# A nanobody on the helical face of an Hpt domain

The binder, a 118-residue nanobody, covered a helical surface on an Hpt domain-containing protein from an uncultured Tateyamaria species.

Target sequence: MTQDLIDTATYTELCDAMGADFVAELVNTFLEDAPNMIAALKLGASNGDVDAYRRAAHSIKSNAEVFGAAPLAKQAREMELTGLPVANPPIPTLEAIYADTVRCLRALRDA

Starting nanobody: QVQLQESGGGLVQAGGSLRLSCAGSGRISSDQIIAWFRQAPGKEREFVSSISRGGKRPVYRDSVKGRFTIARDNAANAVYLQMNSLKPEDTAVYYCAALHFGNFLAYWGQGTQVTVSS

Predicted complex (target, then binder):
């Protein structure tokens, strides 16, 4: 459900402060950027580039926090704090949460 | 780090035009959304217009659609708000703001006063 993936109080406060039309444009921008952030995360992992991996995780966390996307932000924060593991970085887990988050953000933008 | 400067405000009669500029200290990049907000005396700040990164998606508040146009000028490293057919209700301090990759709006500039006399 949207409330499980997005803290609607946070999203509503953002709309109240900035205007719903502008927040919709912020959502559009995030949806354009997030695939690139995830690709950067994957590239950092495949190259063994710990700094690139952490920077990508940080970007995903920071964007998710803007909208109140708490599960996505939590997963990204954990990846940022723990760094690139020797094996099996939890990118599939992040991608699954991201997919659900996208559906919820689109629903809120379009409401 | 990003410092925005609004300019182009002034006093104009109803029906007139003004062009506002939002320029940075040389650091406005095509990677930022630029938005204009306004605040009239005794009212809450409200969204006016925004332009996406790369300039492809302008957004306008309903009450200014058809009268205001936002555009990027990459050569000047600036964003412009052309305001035509101005009405007294457009009187406000106009602010620009920028958003960069996951950052919330960086900050509001000092604003530029627009006054539309009847």
């Amino acid at each position: 459900m949207t409330q499980d993936l997005i803290d609607t109080a946070t999203y509503t406060e953002l709309c109240d402060a900035m205007g719903a039309d502008f927040v919709a444009e912020l959502v559009n921008t995030f949806l354009e950027d997030a695939p690139n952030m995830i690709a950067a995360l994957k590239l950092g992992a495949s190259n063994g580039d710990v700094d690139a991996y952490r920077r990508a995780a940080h970007s995903i966390k920071s964007n998710a926090e803007v909208f109140g996307a708490a599960p996505l932000a939590k997963q990204a924060r954990e990846m940022e704090l723990t760094g690139l593991p020797v094996a099996n970085p939890p990118i599939p887990t992040l991608e699954a949460i991201y997919a659900d988050t996208v559906r919820c953000l689109r629903a809120l933008r379009d409401a | 780090q990003v410092q925005l400067q609004e300019s182009g405000g002034g006093l104009v009669q109803a029906g007139g035009s003004l062009r506002l500029s939002c320029a940075g200290s040389g650091r406005i990049s095509s990677d930022q959304i630029i938005a204009w907000f306004r605040q009239a005396p005794g009212k809450e700040r409200e969204f006016v217009s925004s332009i996406s990164r790369g300039g492809k998606r302008p957004v306008y508040r309903d009450s200014v659609k058809g009268r205001f146009t936002i555009a990027r000028d990459n050569a000047a490293n600036a964003v412009y708000l052309q305001m035509n057919s101005l009405k007294p209700e457009d009187t406000a301090v106009y602010y620009c703001a920028a958003l960069h990759f996951g950052n919330f709006l960086a900050y509001w500039g000092q604003g530029t006063q627009v006054t539309v006399s009847s």

On the target, nonpolar Met18, Phe22, Leu26 and Val66 lay alongside acidic Glu25, Glu32 and Asp33 and polar Thr29, Ser59 and Asn63. Numbering runs sequentially along each chain, without an antibody scheme, and swaps always refer to the binder. All structures and binding effects described here were computed, and none was checked by experiment.

## Phe101Thr + Gly102Ala + Ala106Leu

In the binder's CDR3 loop, Phe101 rested on target Asp33, Gly102 grazed target Ser62, Asn63 and Val66, and Ala106 had no lasting partner. The variant was predicted to bind better and became the current lead. Thr101 met target Thr29, Ala102 made a backbone hydrogen bond to target Asn63, and Leu106 reached target Met18. Binder Phe104 also gained target Asn63. Added nonpolar contact and a better-seated loop may both have helped.

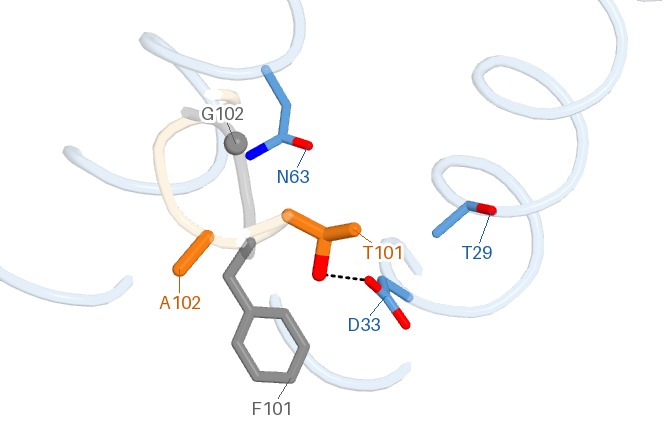
Phe101Thr and Gly102Ala near target Thr29, Asp33 and Asn63, with old side chains gray, new ones orange and target residues blue. These views use one predicted model apiece and draw its polar contacts as dashes; the description keeps to bonds found in a majority of the models.

## Ser50Ile + Leu99Arg + Ala102Leu

Ser50, in CDR2, touched target Phe22. In CDR3, Leu99 lay against target Leu26 and Ala102 bonded to target Asn63. Predicted binding was far weaker, and the lead was kept. No reliable pose emerged, though crowding, or a charge forced against nonpolar surface, could have been responsible.

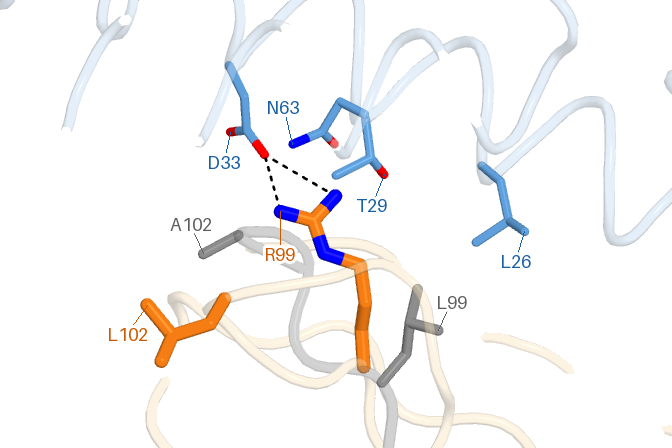
Leu99Arg and Ala102Leu with target Leu26, Thr29, Asp33 and Asn63.

## Arg57Asp + Thr101His

Arg57, in CDR2, formed salt bridges with target Glu25 and Glu32, while Thr101 touched target Thr29. This pair was predicted to be strongly deleterious and was dropped. The binder's placement became uncertain. A carboxylate facing the glutamates would plausibly have turned attraction into repulsion, though the histidine may also have contributed.

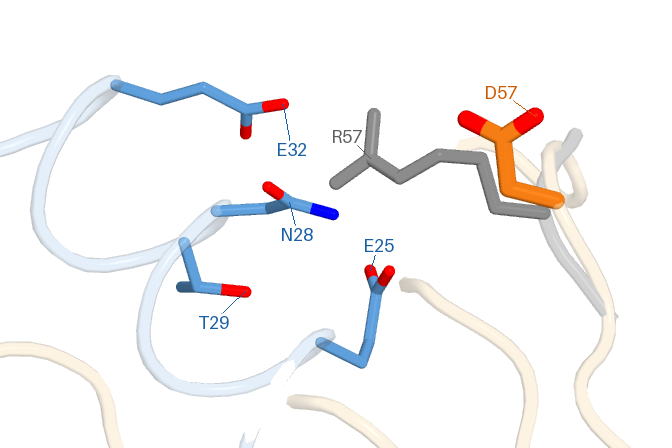
Arg57Asp overlaid on the earlier pose, with target Glu25, Asn28, Thr29 and Glu32.

## Arg53Lys + Asn103Asp

Arg53, in CDR2, paired with target Glu32 and Asp33, whereas Asn103 in CDR3 had no consistent contact. The variant was a better predicted binder and took over as the current lead. Lys53 kept the Asp33 salt bridge, gave up Glu32 and touched target Thr29. Asp103 brushed target His58 and Ser62. Binder Ala102 gained a backbone hydrogen bond to target Ser59, while Leu106 loosened from target Met18. Lysine preserved a charge suited to this acidic edge, but the gain could not be assigned to either swap.

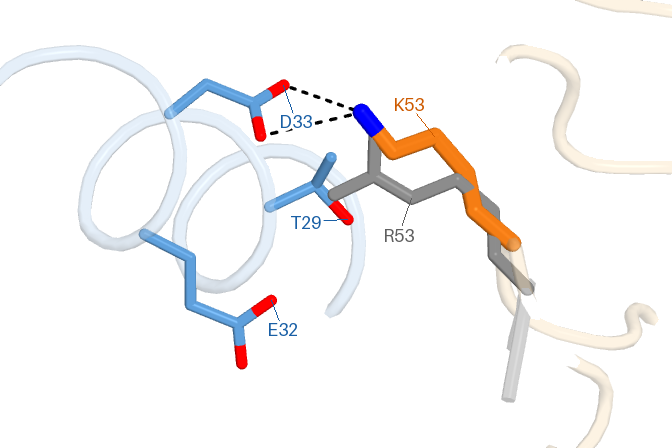
Arg53Lys with target Thr29, Glu32 and Asp33.

## Arg57Tyr + Leu99Ile + Asp103Lys

Arg57 bridged target Glu25 and Glu32, Leu99 contacted target Leu26, and Asp103 skimmed target His58 and Ser62. The combination was predicted to bind far worse and was discarded. It yielded no dependable complex. Tyrosine's inability to form salt bridges was one possible cause, alongside altered branching and reversed charge in CDR3.

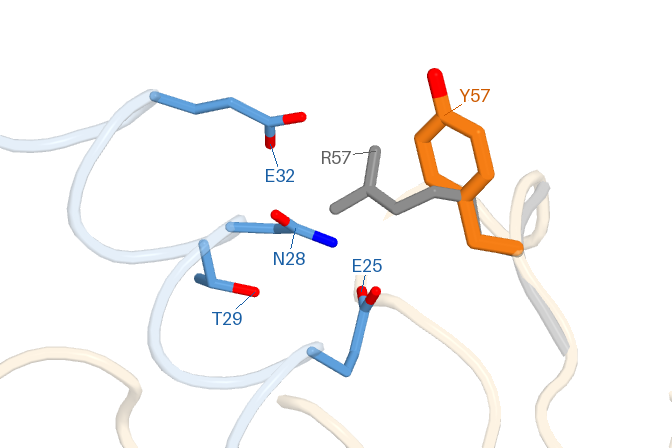
Arg57Tyr superimposed on the earlier pose, with target Glu25, Asn28, Thr29 and Glu32.

## Thr101Ile + Phe104Asn

Thr101 touched target Thr29 and bonded through its backbone to target Asn63. Phe104, also in CDR3, lay against target Leu26, Asn63, Val66 and Phe67. Predicted binding weakened greatly, leaving the lead unchanged. Ile101 kept its predecessor's contacts and added target Leu26, but Asn104 held only Val66, and binder Ala102 lost its bond to target Ser59. A polar amide may have suited this largely nonpolar patch poorly.

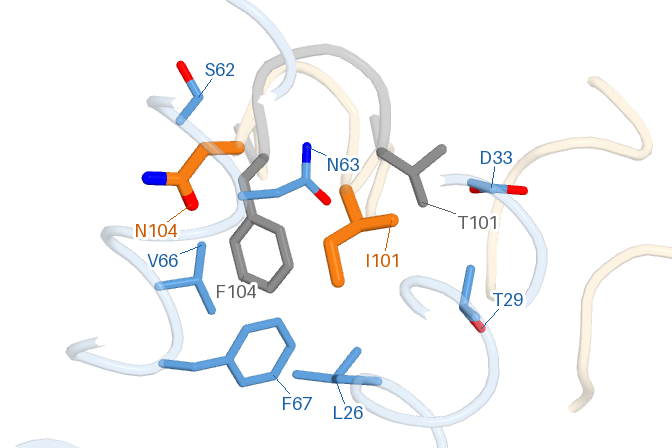
Thr101Ile and Phe104Asn with target Leu26, Thr29, Asp33, Ser62, Asn63, Val66 and Phe67.

## Ala102Lys + Leu106Ile

Ala102 made its backbone bond to target Ser59, and Leu106 only grazed target Met18. The variant was a poorer predicted binder and was set aside. Lys102 merely brushed target Ser59 and Asn63, while Ile106 remained marginal at Met18. The missing hydrogen bond was the most visible candidate for the decline.

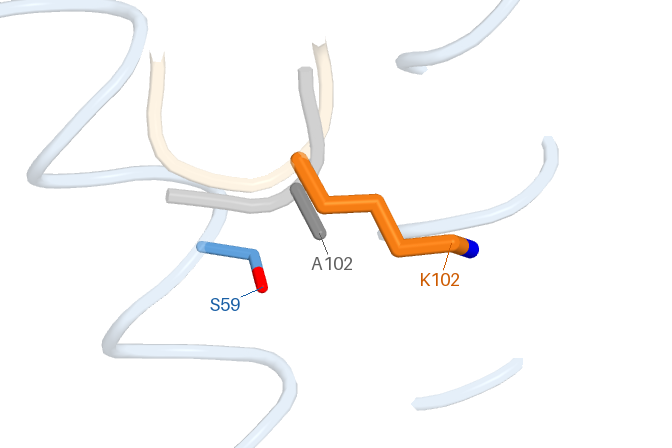
Ala102Lys beside target Ser59.

## Ala35Trp + Ser50Trp

Ala35 in CDR1 and Ser50 in CDR2 both touched target Phe22. The swaps were predicted to be highly deleterious and were not retained. No convincing binding pose was found. These small residues probably left room for the target's ring, which bulky indoles would have filled.

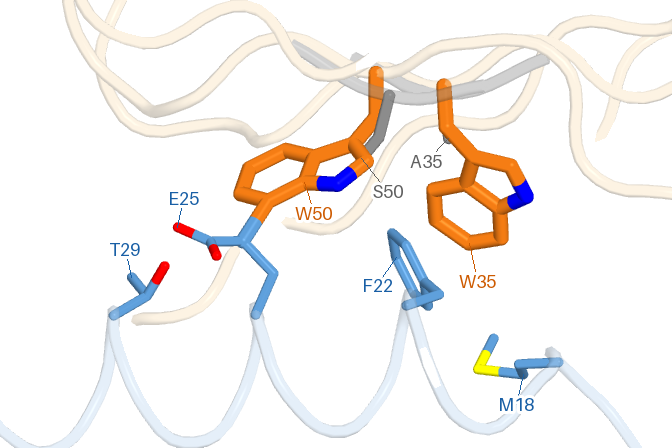
Ala35Trp and Ser50Trp with target Met18, Phe22, Glu25 and Thr29.

## Ser50Ile + Phe104Ala

Ser50 bordered target Phe22, and Phe104 covered target Leu26, Asn63, Val66 and Phe67. The variant was predicted to bind much worse, so the lead stood. Ile50 touched Phe22 and target Glu25, while Ala104 reached only target Ser62 and Asn63. Elsewhere, binder Ile33 left Phe22 and binder Val59 left Glu25, as binder Phe47 and Trp108 gained target Asp21 and Met18, respectively. The rearrangement suggested that extra bulk at position 50 had displaced the binder.

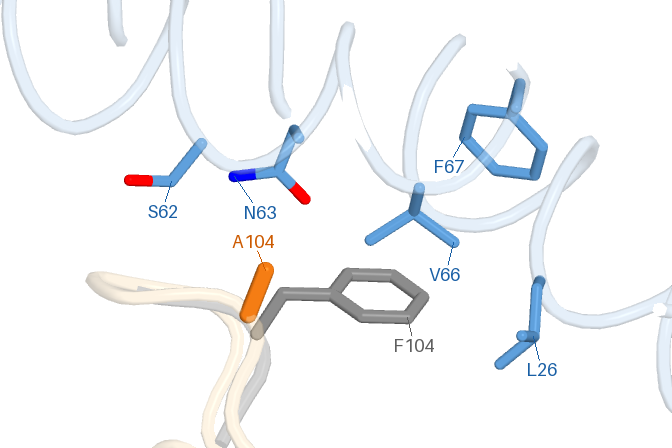
Phe104Ala with target Leu26, Ser62, Asn63, Val66 and Phe67.

## Thr101Ser + Asp103Gly

Thr101 contacted target Thr29 and Asn63, and Asp103 lightly touched target His58 and Ser62. Predicted binding was much weaker, and neither swap was kept. Ser101 and the Gly103 backbone both hydrogen-bonded to Asn63. However, binder Ala102 lost target Ser59, and Phe104 lost target Leu26 and Asn63. Removing a methyl group and adding a flexible glycine may have reshaped the loop.

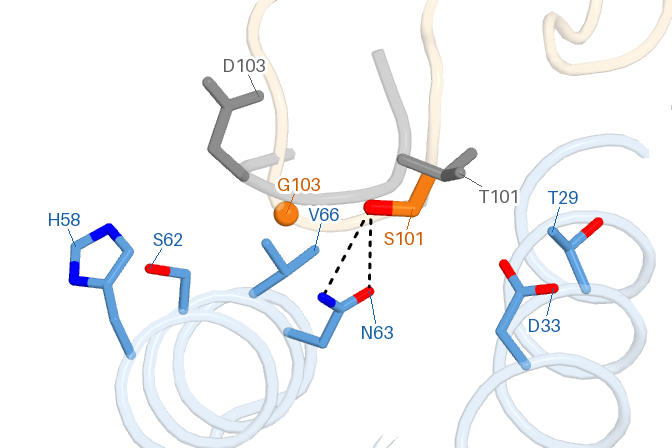
Thr101Ser and Asp103Gly with target Thr29, Asp33, His58, Ser62, Asn63 and Val66.

## Arg57Phe + Phe104Trp

Arg57 paired with target Glu25 and Glu32, while Phe104 occupied the patch around target Val66. This was a far poorer predicted binder and was abandoned. Its position on the target was unresolved. Loss of the positive charge and crowding by the larger ring at 104 were both plausible causes.

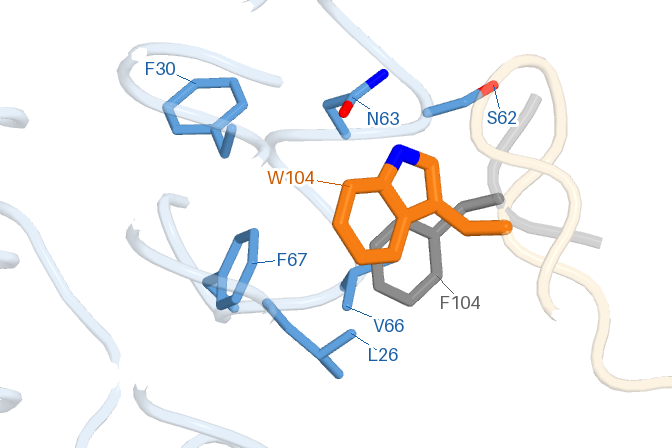
Phe104Trp with target Leu26, Phe30, Ser62, Asn63, Val66 and Phe67.

## Ser50Ile + Phe104Tyr

Ser50 adjoined target Phe22, and Phe104 rested on target Leu26, Asn63, Val66 and Phe67. The pair was predicted to be severely deleterious, and the lead remained. Without a trustworthy pose, the tyrosine hydroxyl could not be judged separately from Ile50, which had already appeared in variants with much weaker predicted binding.

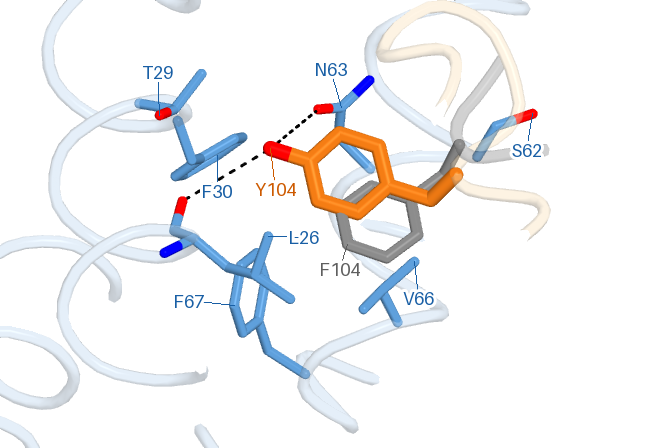
Phe104Tyr with target Leu26, Thr29, Phe30, Ser62, Asn63, Val66 and Phe67.

## Thr101Glu + Phe104Ile

Thr101 engaged target Thr29 and Asn63, and Phe104 sat on the patch spanning target Leu26 to Phe67. The variant was predicted to bind far worse and went no further. Ile104 preserved all of the phenylalanine's partners, and binder Leu106 regained target Met18. Glu101, however, lost the backbone bond to Asn63 and pressed against target Asp33, making repulsion between like charges a likely explanation.

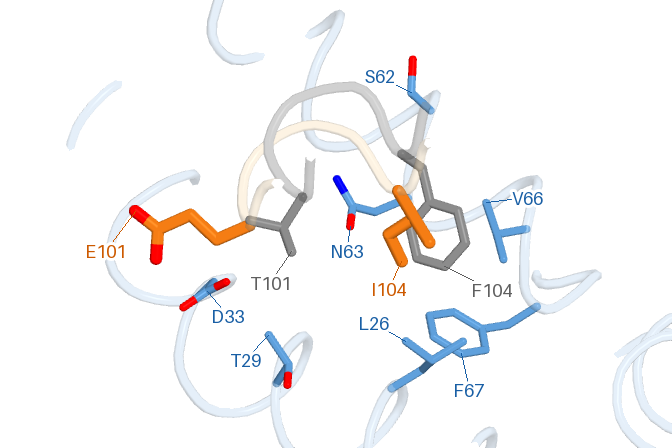
Phe104Ile and Thr101Glu with target Leu26, Thr29, Asp33, Ser62, Asn63, Val66 and Phe67.

## Ile33Leu + Phe104Gly

Ile33, in CDR1, touched target Phe22 and Thr29, while Phe104 contacted target Leu26, Asn63, Val66 and Phe67. Predicted binding was stronger, and this variant became the current lead. Leu33 lay against Phe22 and Leu26, whereas Gly104 only skimmed Asn63 and Val66. Binder Leu99 gained Thr29, Thr101 moved from Thr29 to target Asp33, and Leu106 settled on target Met18. Leucine's shape or glycine's backbone freedom may have let the loops fit more closely. Neither swap was isolated, but the ring at 104 was evidently dispensable in this setting.

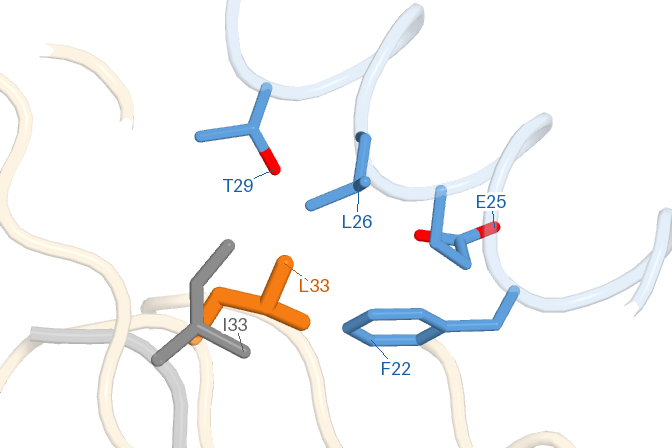
Ile33Leu with target Phe22, Glu25, Leu26 and Thr29.

## Ser50Thr + Ala102Ile + Leu106Ile

Ser50 touched target Phe22, Ala102 bonded to target Ser59, and Leu106 lay across target Met18 and Phe22. The variant was a much poorer predicted binder and was rejected. Thr50 added target Glu25, and Ile102 kept the backbone bond. Ile106 lost Met18, which binder Trp108 picked up. Branching close to the backbone may have disturbed the fit, but these modest contact changes did not explain so large a decline.

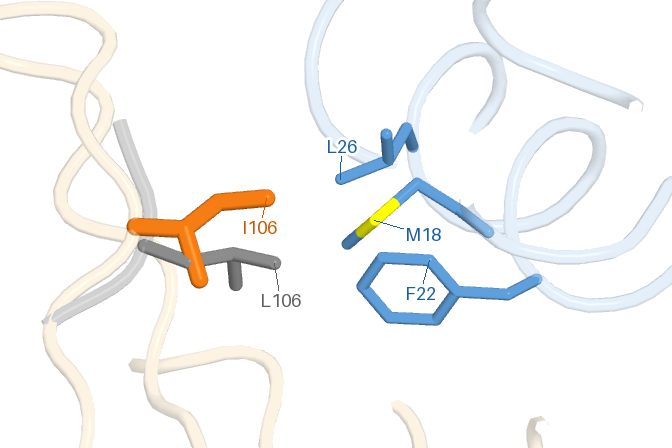
Leu106Ile with target Met18, Phe22 and Leu26.

## Ala35Tyr + Ser52Tyr + Thr101Gly

Ala35 contacted target Phe22, and Ser52 in CDR2 grazed target Glu25. Thr101 hydrogen-bonded to target Asp33 and, through its backbone, to target Asn63. Predicted binding fell sharply, so the lead was retained. No well-defined complex resulted. The tyrosines may have crowded the target helix, while glycine removed a hydroxyl suited to Asp33.

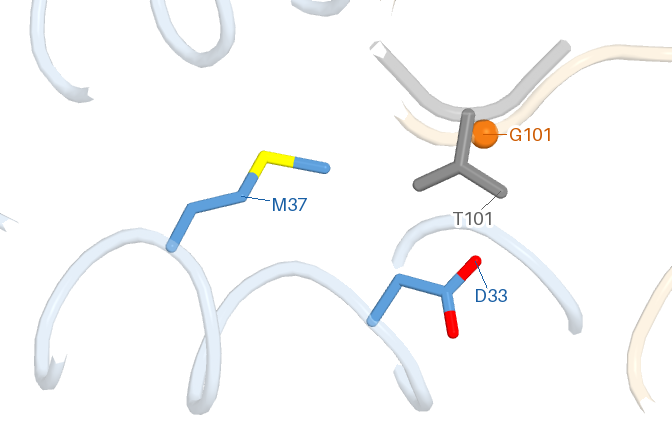
Thr101Gly placed on the earlier pose, with target Asp33 and Met37.

## The resulting design

The best design carried Ile33Leu + Arg53Lys + Phe101Thr + Gly102Ala + Asn103Asp + Phe104Gly + Ala106Leu. It was predicted to bind far better than the starting nanobody, with a confidently modelled interface.

Final nanobody: QVQLQESGGGLVQAGGSLRLSCAGSGRISSDQLIAWFRQAPGKEREFVSSISKGGKRPVYRDSVKGRFTIARDNAANAVYLQMNSLKPEDTAVYYCAALHTADGLLYWGQGTQVTVSS

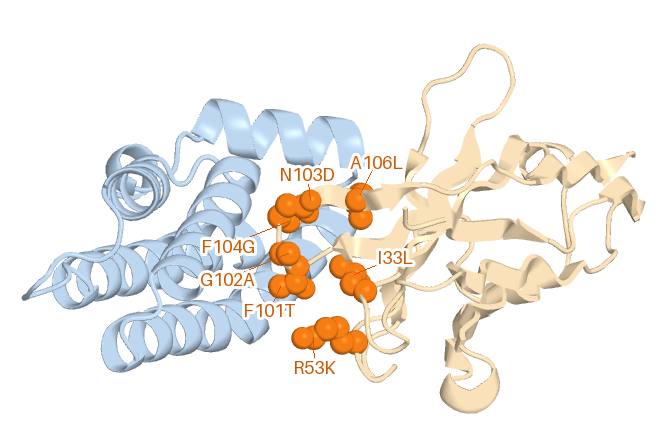
The final complex, with the target pale blue, the binder pale orange and side chains that differ from the start as orange spheres.

## What this target wants from a binder

The predictions favored a nonpolar cradle around target Met18, Phe22 and Leu26, built from binder Leu33, Leu99, Leu106 and framework Phe37 and Phe47. Small residues at binder positions 35 and 50 completed it, and every variant enlarging either was predicted to bind far worse.

The target's acidic edge favored positive partners, with binder Arg57 facing Glu25 and Glu32, and binder Lys53 facing Asp33. In CDR3, the preferred arrangement had Thr101 hydrogen-bonding to target Asp33 and Asn63, and a compact Ala102 offering its backbone to target Ser59. Glycine served at binder position 104, at least alongside Leu33.

Because swaps always came in groups, these preferences remained inferences. The predictions argued against crowding target Phe22, removing the charge of binder Arg57, replacing binder leucines 99 and 106, or placing acids at binder positions 57 and 101.